The target is an OmpA-like domain-containing protein from Bacteroidota, possibly a single domain of it. Its site spans helices, strands and loops, and the binder is an 82-residue helical minibinder. All structures are computer models, and all binding outcomes are predictions drawn from them, not measurements.

Target: MYIKNIAFLSLLCLLLSPAYKGFAQLPELGISKYMVDTSTIDMTDPKPGQYIRIYTHHFLEDPGTRKARLSEAFFDTLYQIIDALPQCTFEVGMHTSSEGADTRNFNLSQRRSASIAAYLILYCNVSRERLLTMGYGETQPLNECDNNTDCPPEKRALNQRMELLICDILPASR

Starting binder: MDELRAKLKKEFRKFNRKMDDEYVEGFEEFLSKSDIYDLWGDDDDDDDDDDDDRREARRKMEEMFEEKRRMFERYQAMMALQ

The two are predicted to dock like this:
Amino acid sequence: MYIKNIAFLSLLCLLLSPAYKGFAQLPELGISKYMVDTSTIDMTDPKPGQYIRIYTHHFLEDPGTRKARLSEAFFDTLYQIIDALPQCTFEVGMHTSSEGADTRNFNLSQRRSASIAAYLILYCNVSRERLLTMGYGETQPLNECDNNTDCPPEKRALNQRMELLICDILPASR
Amino acid sequence: MDELRAKLKKEFRKFNRKMDDEYVEGFEEFLSKSDIYDLWGDDDDDDDDDDDDRREARRKMEEMFEEKRRMFERYQAMMALQ
Repeated sequence: MYIKNIAFLSLLCLLLSPAYKGFAQLPELGISKYMVDTSTIDMTDPKPGQYIRIYTHHFLEDPGTRKARLSEAFFDTLYQIIDALPQCTFEVGMHTSSEGADTRNFNLSQRRSASIAAYLILYCNVSRERLLTMGYGETQPLNECDNNTDCPPEKRALNQRMELLICDILPASR
Repeated sequence: MDELRAKLKKEFRKFNRKMDDEYVEGFEEFLSKSDIYDLWGDDDDDDDDDDDDRREARRKMEEMFEEKRRMFERYQAMMALQ
């Protein structure tokens, strides 16, 4: 497709602004591809089964303590992603590393998913119909790092993540 | 076989939608009385200072989590048979 001038290109950017603004802003906010992985999603033609992965340990305040909490940067990043994809519904999938009991990790991950979804609904006005929650605990590891494998802590931490999975594409109108 | 797996995924997703719909109002009420950032941490301690409405919302939320866990285990078992 041929673009004739700066004014026309600027208008196109404005019409697509939420999607491109959200992802174009990640590097400016100091958020690297190692913190948010978008390699499996096509922002211009999103499809069910694609996902965005957020490595949540990079967004923690007071990491490694019982008072660890997600930073404001995490919620800002998450909302920008969801706002950039208004046609999509998502599963907020939460995952843990293998420390602790399986049942405990499942409940913890589900609580985290429900809390994040509730934040989006209550404070960000995301429609409930766009969100589904699921905590996977430690059952879906990215690597071989279990309790029997000698892994560096940073490799084990990669399993602590959110995967924002596209479930459905909403109709363009209505 | 792929058709059966797709059907199982759809049924599990439908179950999760039902559970989320049943608990979202109670959970939103619980969250509005809590610091969302504190909900990220480990909840080994039971907070006895909460009022009755907040404790009831937490209990309902935890019942939902247990139902989801049992259904997820059943779903995983059925997927393994396929």

Each design mutates the binder of the best design so far and is compared with it.

Problem. Binder F27, in helix 1, rests on target A114. Loop residue L39 touches target S115 and hydrogen-bonds through its backbone to target R111. Could F27Y+L39H boost predicted affinity?

Solution. No, predicted binding stays about level, and neither mutation is kept. Y27 still meets A114, while H39 only grazes the target, suggesting that L39's contacts contribute little here.

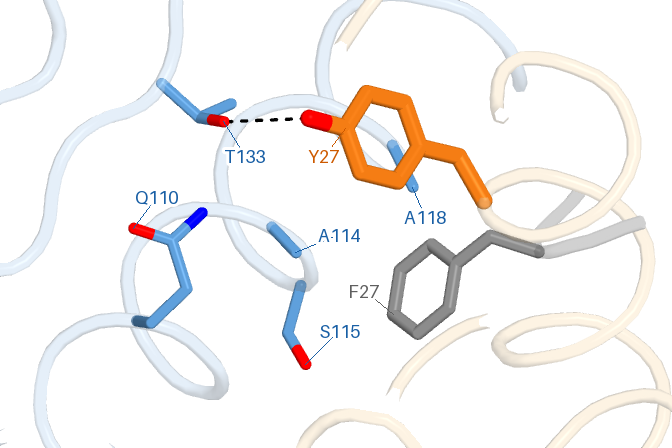
F27Y near target A114, S115 and A118, with the old side chain gray, the new one orange and target residues blue. The close-ups each come from a single predicted structure, whose polar contacts are dashed; the description keeps to bonds found in a majority of the models.

Problem. Binder I36, in helix 2, touches target S115 and Y119. F72, in helix 3, lies against target F106, M134, Y136 and T139. How is I36L+F72W expected to bind by comparison?

Solution. It is predicted to bind more tightly and becomes the best design so far. L36 additionally reaches target A118 and Y123, while W72 keeps all but T139. Either may cover its largely hydrophobic patch better.

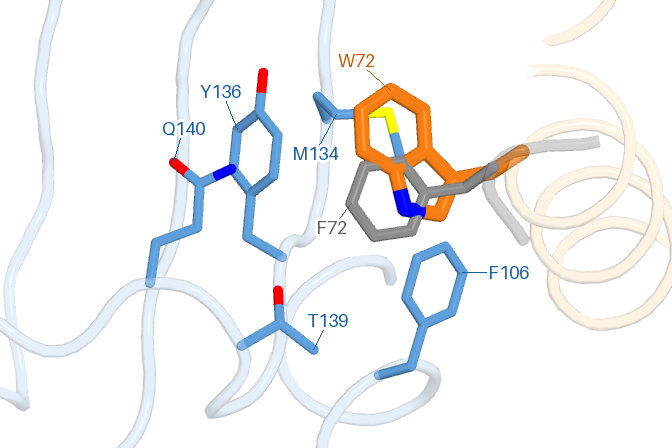
F72W with target F106, M134, Y136 and T139.

Problem. Binder E25, in helix 1, forms a salt bridge with target R128. F65, in helix 3, covers target Q110, R111 and A114. Predict the consequence of E25A+F65M.

Solution. Weaker engagement is expected, so both are dropped. A25 has no lasting contact, and M65 trades target A114 for N107. Losing either the charge pair or the flat ring could be responsible.

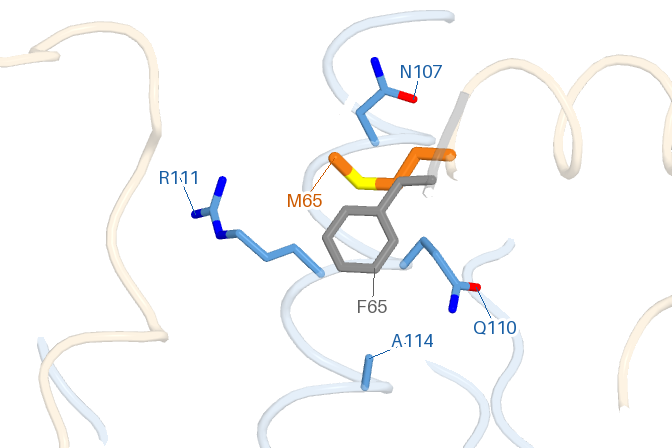
F65M with target N107, Q110, R111 and A114.

Problem. In binder helix 1, R13 touches target L132 and C167, and D20 hydrogen-bonds to target T133. Loop residue D42 pairs with target R104. Does R13A+D20P+D42E make the modeled binder stickier?

Solution. No, it is predicted to be far less sticky and is discarded. No reliable pose emerges, so contacts cannot explain the result. Proline is a plausible culprit, since it disrupts helices and cannot replace aspartate's hydrogen bonds.

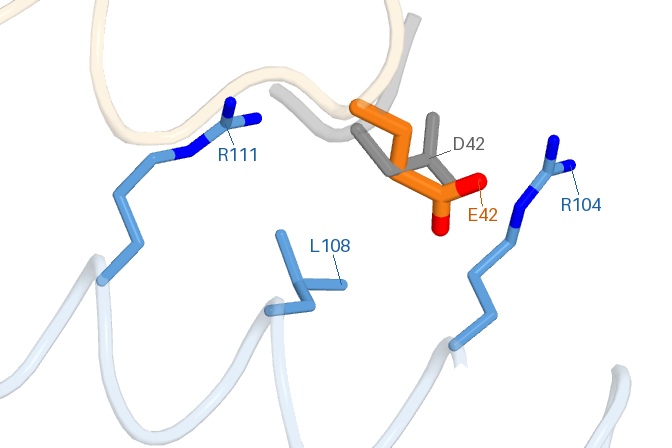
D42E with target R104, L108 and R111.

Problem. Binder R17, in helix 1, hydrogen-bonds to the target backbone at R128, E129 and L131. L39 touches target R111 and S115, and D42 pairs with target R104. Is R17M+L39K+D42K a gain, a loss or neutral?

Solution. A large predicted loss, and nothing is kept. The model again finds no trustworthy placement. Methionine cannot donate arginine's side-chain hydrogen bonds, and target arginines may repel the added lysines.

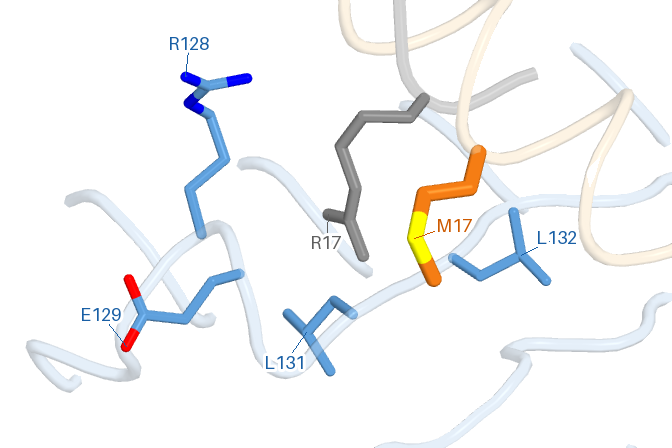
R17M with target R128, E129, L131 and L132.

Problem. Binder R17 holds that target backbone, E25 pairs with target R128, and L39 lies against target R111 and S115. Could R17K+E25K+L39M boost predicted affinity?

Solution. No, it is predicted to weaken binding and is set aside. M39 preserves leucine's contacts, but K17 keeps only the backbone bond to target R128, and K25 loses the salt bridge. Lysine probably cannot match arginine's spread of hydrogen-bond donors, and at position 25 it faces a like charge.

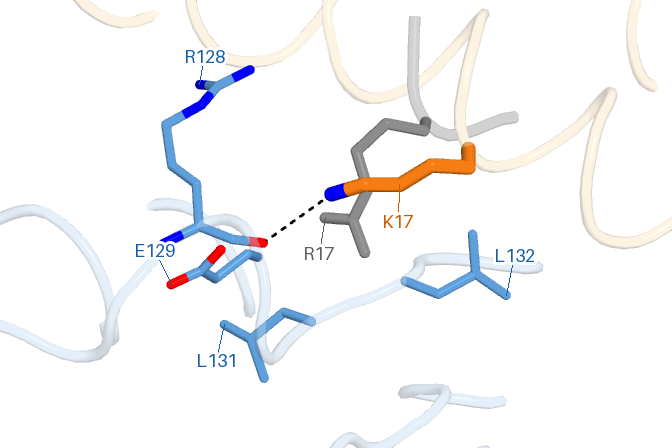
R17K with target R128, E129, L131 and L132.

Problem. In binder helix 2, K33 touches target Y119 and Y123, and Y37 touches target F75 and Y119. Loop residue D38 brushes target R69. Describe how K33P+Y37R+D38N is expected to bind.

Solution. Binding is predicted to tighten, making this the best design so far. P33 rests on Y123, and N38 remains peripheral. R37 keeps tyrosine's partners, bridges to target E61 and E72, and hydrogen-bonds to the target L70 backbone. These links may outweigh its closeness to positive target R69, though no single mutation can be credited.

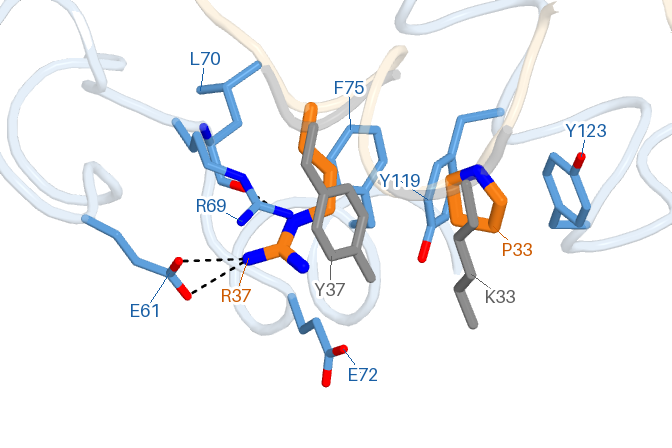
Y37R and K33P with target E61, R69, L70, E72, F75, Y119 and Y123.

Problem. Binder E25 pairs with target R128, and R37 with target E61 and E72. Predict the consequence of E25Q+R37K.

Solution. Far weaker engagement is expected, so neither stays. Both new residues lack steady contacts, and binder V24 and L31 leave target L122. Two separate anchors appear to loosen together, even though lysine retains the positive charge.

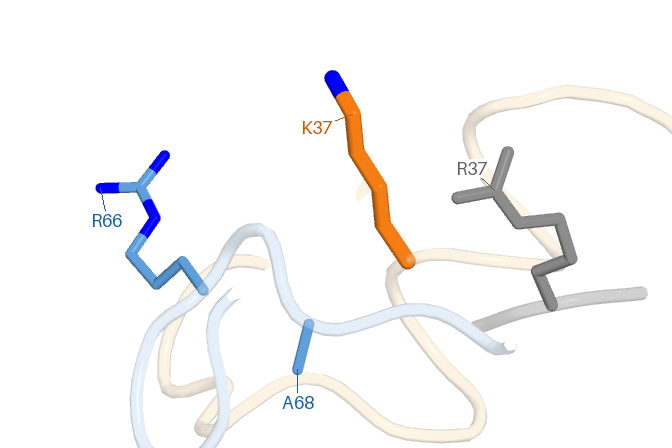
R37K near target R66 and A68, with the old binder laid onto the new pose.

Problem. Besides its salt bridges, binder R37 touches target F75 and Y119. Loop residue W40 currently only skims target A68, L108, R111 and R112. Does R37E+W40F make the modeled binder stickier?

Solution. No, it is predicted to be about equally sticky and is not adopted. E37 loses the salt bridges but keeps F75, Y119 and a backbone bond to target L70. F40 settles against target T56, L60, L70 and R112. That packing may compensate, or the charge at position 37 may matter less than its fit.

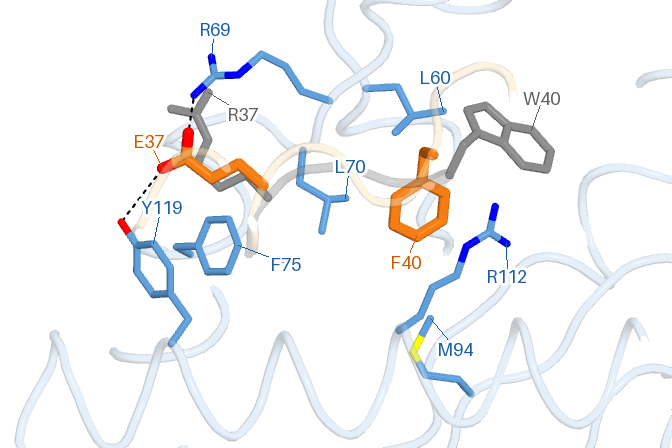
R37E and W40F with target L60, L70, F75, R112 and Y119.

Problem. Binder L36 nestles among target S115, A118, Y119 and Y123, while loop residue D44 grazes target R66. Label L36E+D44E as gain, loss or neutral.

Solution. A predicted loss, so both are dropped. E36 leaves its patch, and E44 has no stable partner. A carboxylate probably suits that mostly nonpolar surface poorly.

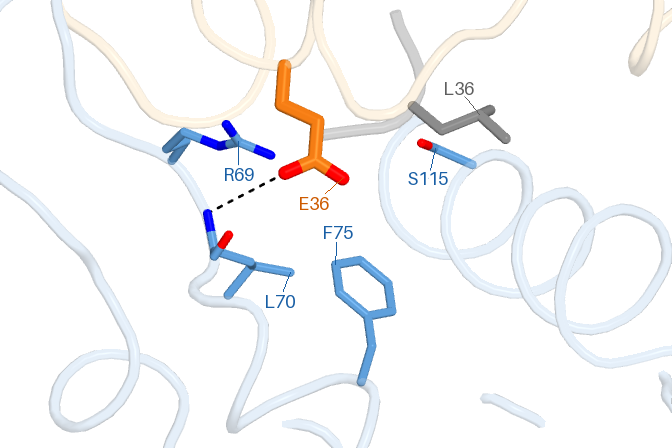
L36E with target R69, L70, F75 and S115, the old binder laid onto the new pose.

Problem. Binder D20 bonds to target T133, loop residue E28 touches target L122, and R37 bridges to target E61 and E72. Could D20S+E28V+R37Q boost predicted affinity?

Solution. No, it is predicted to weaken binding greatly and is discarded. S20 keeps the hydrogen bonds but packs less, V28 adds target A118, and Q37 loses the bridges and target Y119. Binder V24 and L31 also leave L122. Since the E37 design tolerated losing the bridges, reduced packing may be the better explanation.

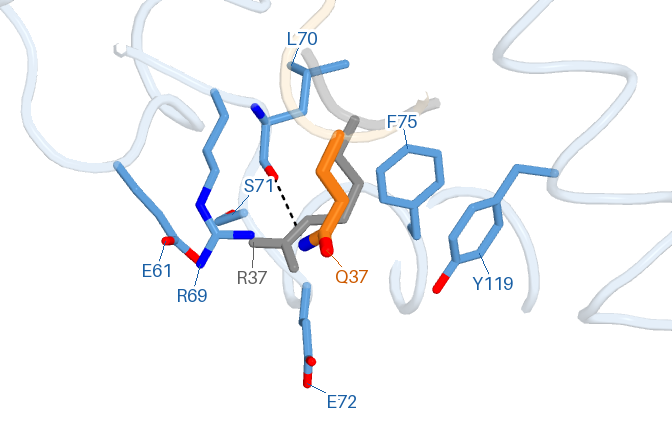
R37Q with target E61, R69, L70, E72, F75 and Y119.

Problem. Binder D20 hydrogen-bonds to both the side chain and backbone of target T133, while N38 brushes target A68, R69 and R111. How is D20Y+N38M expected to bind?

Solution. It is predicted to bind more weakly and is not kept. M38 stays marginal. Y20 bonds instead to the target backbone at R128 and L131, while binder R17 loses its R128 bond and R13 leaves target L132 and C167. The bulky ring may displace its neighbors.

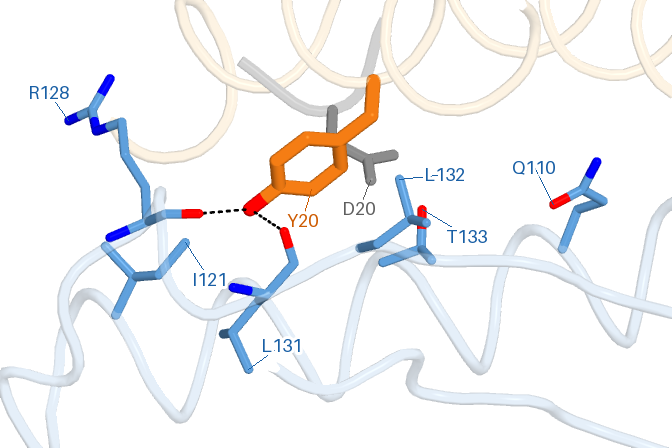
D20Y with target R128, L131, L132 and T133.

Problem. Binder E25 pairs with target R128, and L39 touches target R112 and bonds to it through the backbone. Predict the consequence of E25D+L39P.

Solution. Stronger engagement is expected, and this becomes the best design so far. D25 keeps the salt bridge, binder D21 joins it, and binder R13 pairs with target D168. P39 adds a backbone bond to target R111 and contact with target S115. Proline may steady the loop, or the shorter acid may seat helix 1 better.

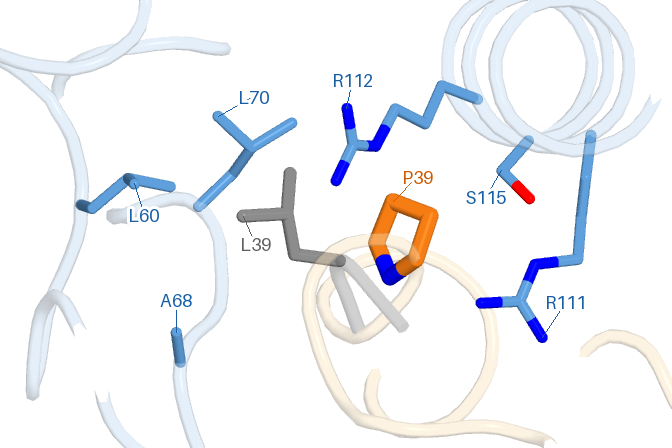
L39P with target R111, R112 and S115.

Problem. In binder helix 1, V24 fits against target A118, I121 and L122, and D25 pairs with target R128. Does V24F+D25Y make the modeled binder stickier?

Solution. No, it is predicted to be less sticky, and both are dropped. F24 reaches target A117 and R128 but loses L122, while Y25 touches R128 without a charge pair. Binder R17 loses its bonds to target R128 and E129, suggesting that the rings shift the helix.

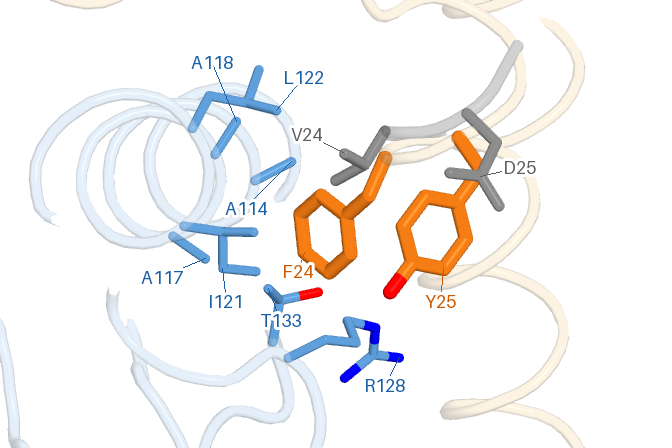
V24F and D25Y with target A117, A118, I121, L122 and R128.

Problem. Binder W40 now lies among target T56, L60, A68, L70, M94 and R112. E62, in helix 3, grazes target N107 and R111. Is W40R+E62L a gain, a loss or neutral?

Solution. A large predicted loss, and neither is kept. R40 makes only a backbone bond to R111, and L62 has no lasting contact. Arginine probably suits this hydrophobic pocket, edged with positive charge, poorly.

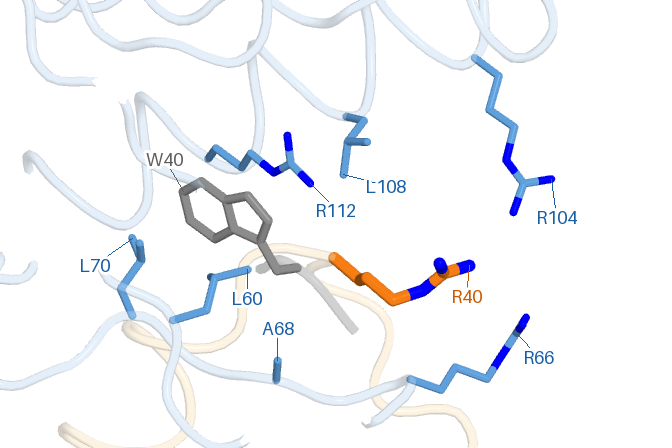
W40R with target L60, A68, L70 and R112.

The best design overall carries E25D+K33P+I36L+Y37R+D38N+L39P+F72W. It is predicted to bind far better than the start, with a confidently modeled interface.

Final binder: MDELRAKLKKEFRKFNRKMDDEYVDGFEEFLSPSDLRNPWGDDDDDDDDDDDDRREARRKMEEMFEEKRRMWERYQAMMALQ

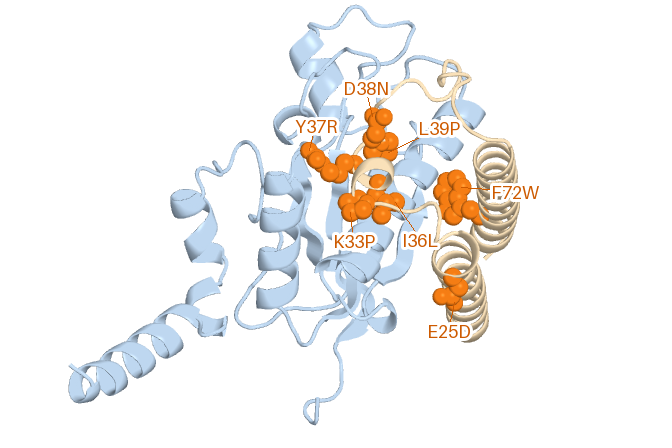
The final complex, with the target pale blue, the binder pale orange and side chains that differ from the start as orange spheres.

Because mutations always came in groups, individual preferences are inferences. In binder helix 1, the predictions favor R17 against the target backbone around R128 to L131, D20 at target T133, compact V24 by target L122, and an acid at position 25 facing target R128. They favor binder L36 near target Y119, and an aromatic ring at position 40 by target L60 and L70. Binder R37 fits near target F75, although glutamate is tolerated alongside F40, and prolines are accommodated at 33 and 39. In helix 3, they favor F65 over target A114 and W72 against target F106, M134 and Y136. They disfavor charges in the hydrophobic patches, lysines facing target arginines, and proline at 20 or bulky rings at 20 and 24.